Residue replacements in a minibinder for pyridoxine/pyridoxamine 5'-phosphate oxidase

The target was pyridoxine/pyridoxamine 5'-phosphate oxidase.

Target sequence: MSMSPLRNEYTKATLDETDLDPDPIRQFQRWFDAALAAKVDEPNAMALATATLEGVPSVRIVLLKGIDPRGFTFHTCYDGRKGRELDANPHAAFVLFWPALERQVRIEGRVERVTGEESDAYFQSRPLESQLGAWASPQSEVVPSRTTFEDRMEEYRTRYADGQSIPRPPNWGGYRVLPHTLEFWQGRPSRLHDRVRYQRDATGLWKMERLAP

Starting binder sequence: VLELVRETFAEARRSGGIEGYRLVRRLARELREAGETYAAVFLEFMMENQDDIDESMEEQLLAFLREGEEAAQ

Modelled complex:
């Protein structure tokens, strides 16, 4: 008979360095897949920190949209605060937190815009309504009325009804974070939480080390 | 629907951070399920491009939804 203590088995395996992938991006993917399997809502939500050249920081939540060997991708309007800060000062830190798993990942890296072709491909992979919405509500402080928004949605729907691709708004696109530091944090029932940090060395290889709780 | 929006944003303010963000993302899905697809798209666009989930975002969404109710008379 399954006992009530099984509900208290949080996915709280210890974080043993010998079990970790030597590639931290693959290790991140394993943890992300675990979050999906555990049905964490919006597991790709992350707090993204940016800063001006003067060091004035800001933070907001964005959605992680791409994971590949080059790094981590998200999309936004380039003209907003995060976009202006990243273009001027191409460094970011971000954190993902999966409370049901008691897991956190912190990542730091340099930032670059993805290519225009990459941004176009992603934009055009989005649901039709999301593509139309980007044109119906231009990024600005001025928010259109519902009537204006809906009229624009239908205007663009009609304009592209023959299956032609909707062009990407030129002030919208992707950023890639090229990581140099990642920290994997695993909570445990005790206060002795596991922390493992990956850092890219001067030769481009990843070094792992356990951190104090 | 209007009450769902108010309740969701109130809870998001209490939760804060990523968890508050997740609640408002869920609201967009709920708006679609209720037939308010344009309101959901409008909300998602605001969330993608604005840094803050705040009273201003809530007010804009409520105004959007109220306008739809008036037009249906």
């Amino acid at each position: 008979m399954s006992m009530s203590p099984l509900r208290n088995e949080y996915t709280k395996a210890t974080l043993d360095e010998t079990d970790l992938d030597p590639d931290p991006i693959r290790q991140f993917q394993r943890w992300f897949d675990a979050a999906l399997a555990a049905k964490v809502d919006e597991p790709n939500a992350m707090a993204l920190a940016t800063a001006t050249l003067e060091g004035v920081p800001s933070v907001r939540i964005v959605l992680l949209k791409g994971i590949d060997p080059r790094g981590f991708t998200f999309h936004t309007c380039y003209d907003g605060r995060k976009g202006r800060e990243l273009d001027a000062n191409p460094h970011a830190a971000f954190v993902l937190f999966w409370p049901a798993l008691e897991r956190q990942v912190r990542i730091e890296g340099r930032v670059e815009r993805v290519t225009g072709e990459e941004s176009d491909a992603y934009f055009q992979s989005r649901p039709l309504e999301s593509q139309l919405g980007a044109w119906a509500s231009p990024q600005s402080e001025v928010v259109p009325s519902r009537t204006t928004f809906e009229d624009r949605m239908e205007e663009y729907r009609t304009r592209y009804a023959d299956g032609q691709s909707i062009p990407r708004p030129p002030n919208w696109g992707g950023y890639r974070v090229l990581p140099h530091t990642l920290e994997f944090w695993q909570g445990r029932p005790s206060r002795l939480h596991d922390r493992v940090r990956y850092q890219r060395d001067a030769t481009g290889l990843w070094k792992m080390e356990r951190l104090a709780p | 629907v209007l009450e769902l929006v108010r309740e969701t944003f109130a809870e998001a303010r209490r939760s804060g951070g990523i968890e508050g963000y997740r609640l408002v993302r869920r609201l967009a899905r709920e708006l679609r399920e209720a037939g308010e697809t344009y309101a959901a798209v409008f909300l998602e666009f605001m969330m993608e491009n604005q840094d803050d989930i705040d009273e201003s975002m809530e007010e804009q969404l409520l105004a959007f939804l109220r306008e739809g109710e008036e037009a249906a008379q």

All structures and binding effects described here were predicted by computation rather than measured.

In round 1, the binder replacement N49D left predicted binding about the same. N49 had rested against target C77 and hydrogen-bonded to its backbone, whereas aspartate only grazed target C77 and S140. The loop's hold on C77 seemed dispensable, and the starting design remained the baseline.

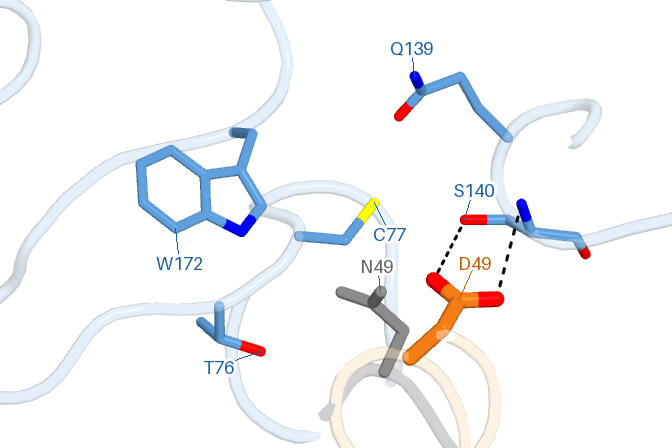
Binder N49D, with the old side chain in gray, the new one in orange, and target residues including C77 and S140 in blue. Only one of the repeated predictions is pictured each time, with dashes for its possible hydrogen bonds; only those that persist from model to model count as bonds in the text.

Round 2 combined F42L/F45Y/D51Q, with no appreciable effect on predicted binding. L42 kept contact with target V143 but lost F149, while Y45 left target A134 and hydrogen-bonded to the backbone of P138. Q51 gave up salt bridges to target R60 and K82. Gains and losses may have cancelled, and none of the replacements was kept.

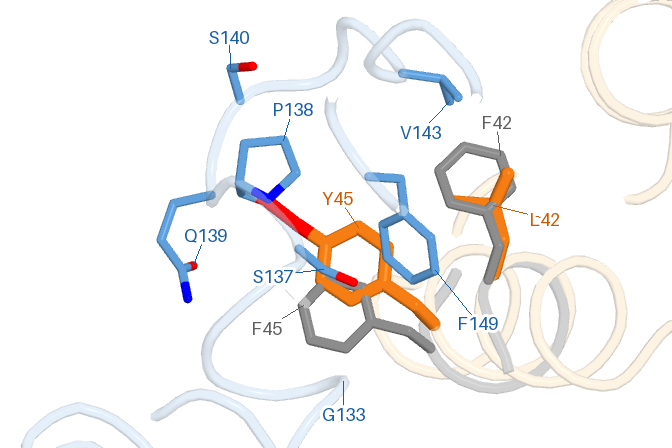
Binder F45Y and F42L near target S137, P138, V143 and F149.

V41G, in round 3, was predicted to weaken binding. The valine, on binder helix 3, had nestled against target E129 and F149, and glycine made no lasting contact. Removing the side chain probably left a gap, and glycine's flexibility may also have loosened the helix. V41 stayed.

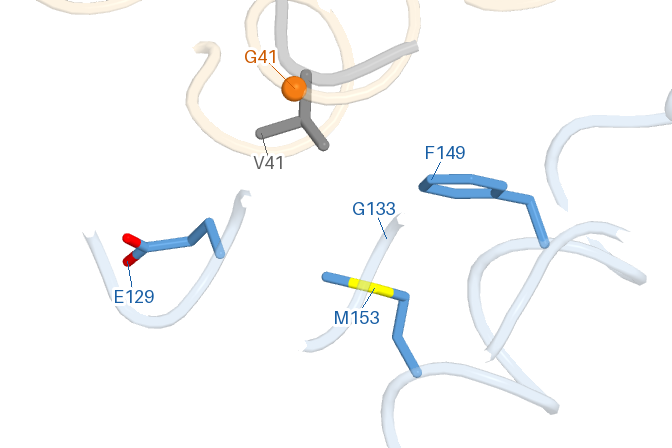
Binder V41G beside target E129, F149 and M153.

With Q60K in round 4, the modelled interface held level. Glutamine and lysine both leaned on target V143 from binder helix 4, presumably through the hydrocarbon stretch they share. The added charge brought no evident benefit, so the baseline stood.

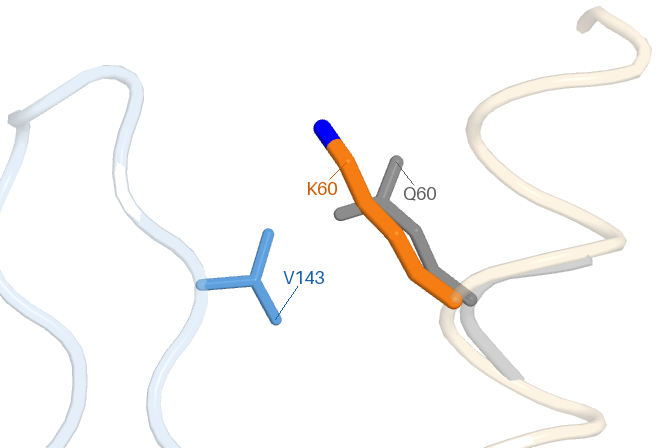
Binder Q60K next to target V143.

Round 5 introduced R22E/F42L/F64L, and the design was predicted to bind worse. From binder helix 2, R22 had hydrogen-bonded to the backbones of target D41, E42 and F97. Glutamate lost those bonds and put a negative charge near D41. The binder shifted, its R26 and R29 lost their salt bridges to D41, and L64 slid away from target R146, although both new leucines touched F149. Charge repulsion was a plausible cause, but it could not be separated from the loss of the aromatic rings. The set was discarded.

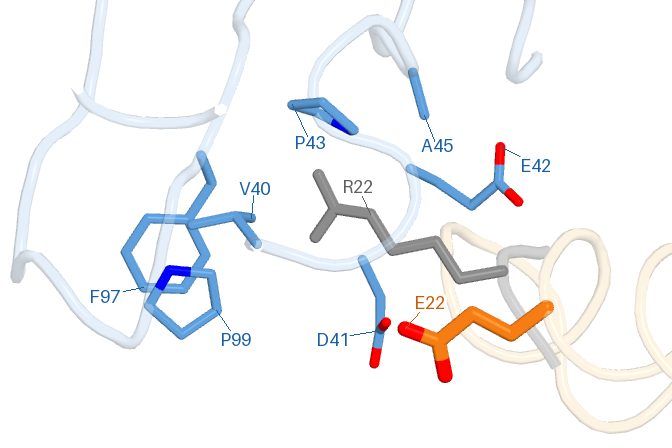
Binder R22E among target D41, E42 and F97.

In round 6, G17M/E30R/L65V was predicted to strengthen binding. G17 on binder helix 2 had scarcely reached target I61, but methionine lay across V59, R60 and I61. Binder position 30 had no stable target contact before or after, and position 65 stayed at the fringe of target R146. Binder V41 also picked up target M153. Extra buried surface around M17 was the likeliest explanation, though that replacement was never tested alone. All three entered the baseline.

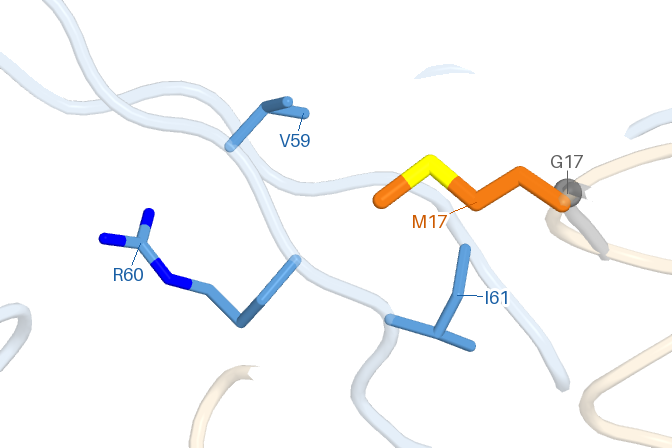
Binder G17M alongside target V59, R60 and I61.

Round 7 tried I18V, which made little difference to predicted binding. In the baseline, this helix 2 isoleucine only brushed a hydrophobic target patch that included A45, I61 and F97. Valine likewise skimmed A45 and I61, so the missing carbon apparently cost little. I18 was retained.

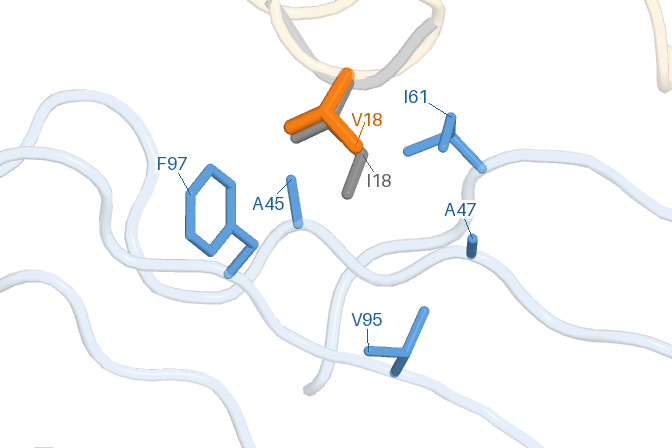
Binder I18V facing target A45, A47, I61, V95 and F97.

With F64H in round 8, the modelled interface deteriorated. F64 on binder helix 4 had lain against target R146 and F149, with its backbone hydrogen-bonded to R146. Histidine kept only F149, and binder E36 and E67 also lost bonds to R146. The smaller, more polar ring probably supported that arginine less well, and it was not adopted.

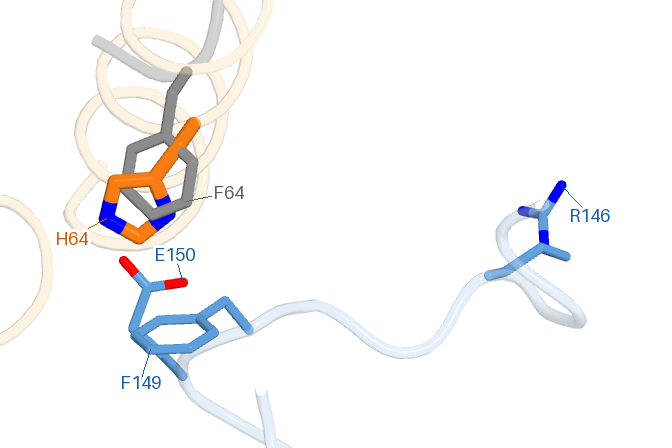
Binder F64H near target R146, F149 and E150.

Round 9 made the loop replacement E36D, and the design was predicted to bind better. Both acids formed a salt bridge with target R146, so the contacts did not explain the gain. The shorter aspartate might give up less freedom of movement on pairing. D36 joined the baseline.

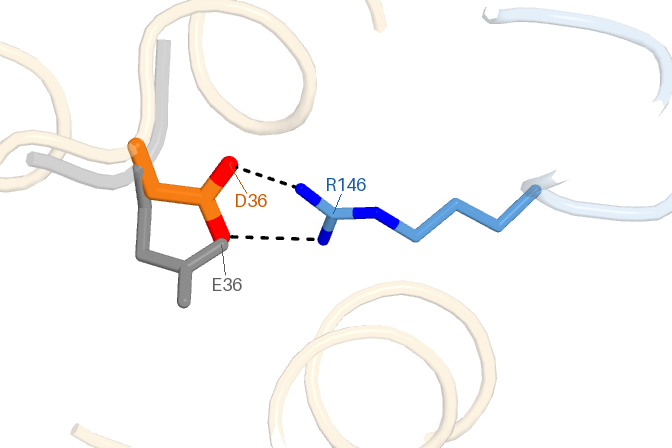
Binder E36D beside target R146.

Y38W, tested in round 10, was predicted to weaken binding. The helix 3 tyrosine had sat against target E150 and M153 and hydrogen-bonded to E154. Tryptophan kept E150 and M153 and reached E129, but the hydrogen bond disappeared, and binder V41 parted from target F149 and M153. The bulkier ring may have disturbed its neighbour's fit. Y38 stayed.

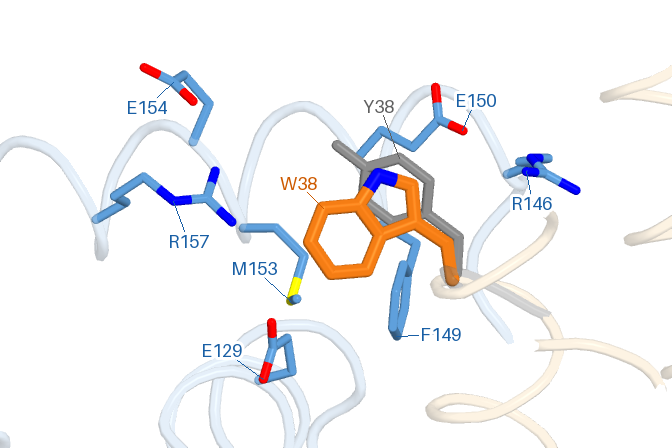
Binder Y38W among target E129, E150, M153 and E154.

Round 11 reversed a charge with E48K, and predicted binding was essentially unchanged. At the end of binder helix 3, E48 had formed a salt bridge with target R126, touched W172 and bonded to T76 through its own backbone. Lysine made only glancing contacts, and binder N49 let go of target C77. This region appeared to contribute little, and the baseline was left alone.

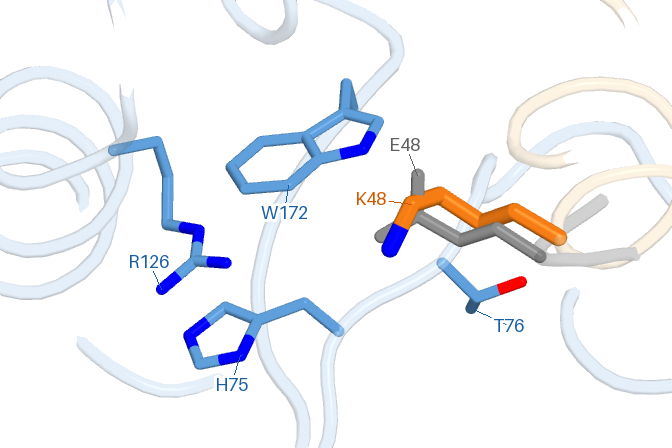
Binder E48K near target T76, R126 and W172.

Round 12 applied F64Y/E67K/G68E to helix 4, and the modelled interface deteriorated sharply. Y64 traded contact with target R146 and F149 for a hydrogen bond to E150. E67 had bonded to the backbones of target R146 and T147 and to the T147 side chain, whereas K67 hardly met R146. E68 found no steady partner, and binder D36 lost its salt bridge. An acid suits the exposed backbone amides at the start of a target helix and lysine does not, which may explain part of the loss. None of the three was carried forward.

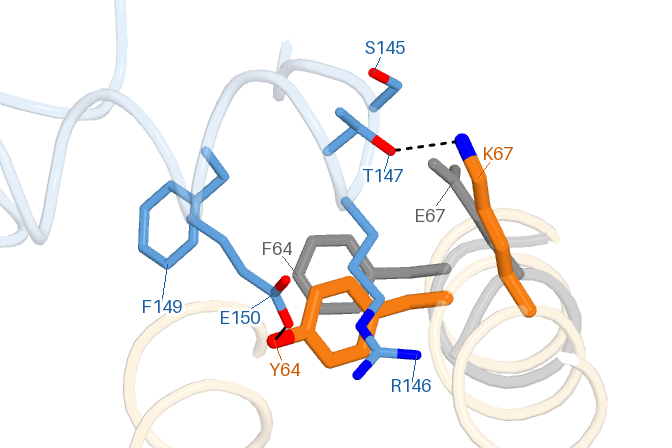
Binder E67K and F64Y with target R146, T147, F149 and E150.

F42Y in round 13 was predicted to bind about as well as the baseline. Either ring reached from helix 3 to target V143 and F149, suggesting room for the hydroxyl, although binder F45 lost target A134 and binder Q60 lost V143. F42 was kept.

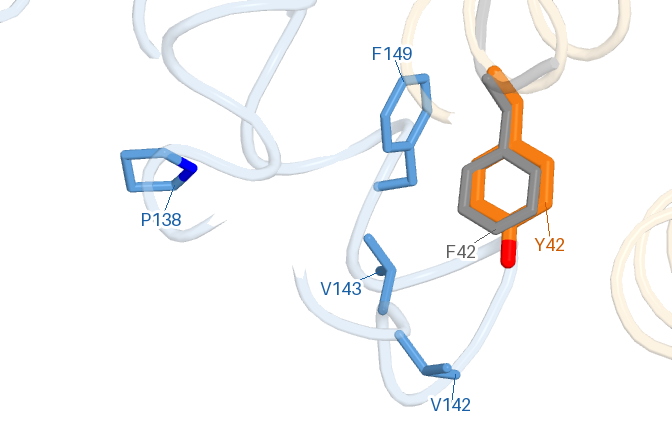
Binder F42Y beside target V143 and F149.

In round 14, R29M neither strengthened nor weakened predicted binding noticeably. Methionine lost the salt bridges to target D41 and E42 and made no steady contact of its own. Binder R22, R25 and R26 perhaps covered this acidic loop well enough. The baseline kept R29.

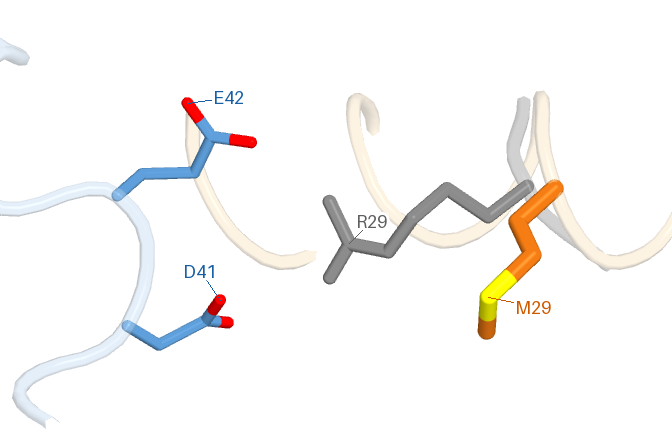
Binder R29M opposite target D41 and E42.

Round 15 tested F45Q, and the modelled interface improved. The helix 3 phenylalanine had touched target A134 and S137. Glutamine kept both, added G133 and hydrogen-bonded to the A134 backbone. Nearby, binder N49 exchanged its bond to target C77 for bonds to S137 and Q139, and binder F42 gained target P144. A slender amide seemed to suit the backbone exposed at the end of this target helix. Q45 was carried forward.

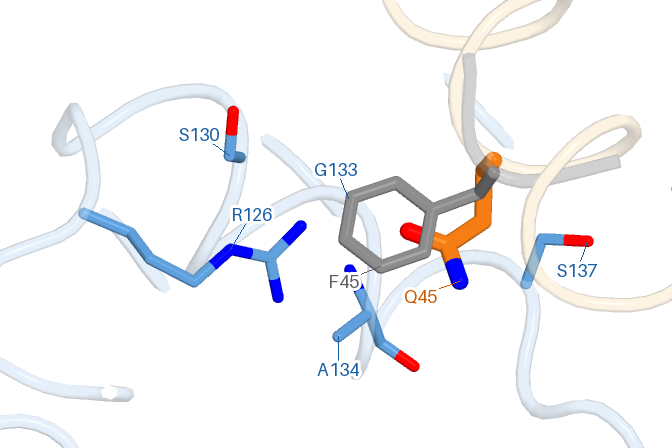
Binder F45Q with target G133, A134 and S137.

The best design overall carried G17M/E30R/E36D/F45Q/L65V and was predicted to bind far better than the starting design.

Final binder sequence: VLELVRETFAEARRSGMIEGYRLVRRLARRLREAGDTYAAVFLEQMMENQDDIDESMEEQLLAFVREGEEAAQ

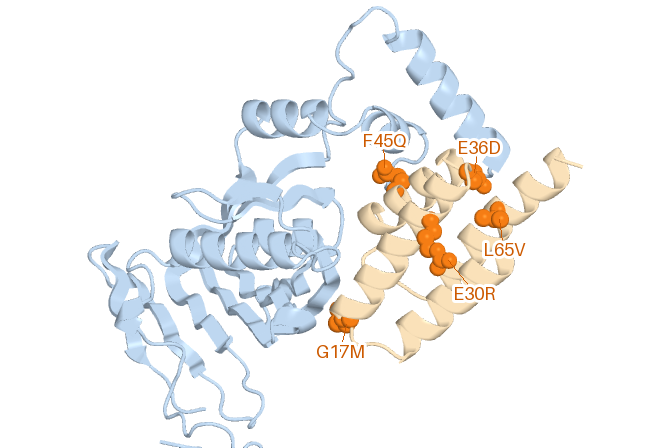
The final complex, with the target in pale blue, the binder in pale orange and the side chains that differ from the start as orange spheres.

The predictions favored a binder that surrounded target R146, T147 and F149, using a short acid at binder position 36, phenylalanine at 64 and glutamate at 67. Along helix 3 they favored tyrosine at 38 for target M153 and E154, valine at 41 for target E129 and F149, and glutamine at 45 for the target backbone at A134. On helix 2 they pointed to methionine at 17 against target V59 to I61 and arginine at 22 facing target D41 and E42. The evidence for binder positions 17, 22 and 67 came only from combined replacements.

Binder positions 18, 29, 42, 48, 49 and 60 tolerated the single replacements tried, even where a salt bridge was lost. The predictions argued against glycine at 41, tryptophan at 38 and a more polar ring at 64, and, less certainly, against reversing the charge at 22 or 67.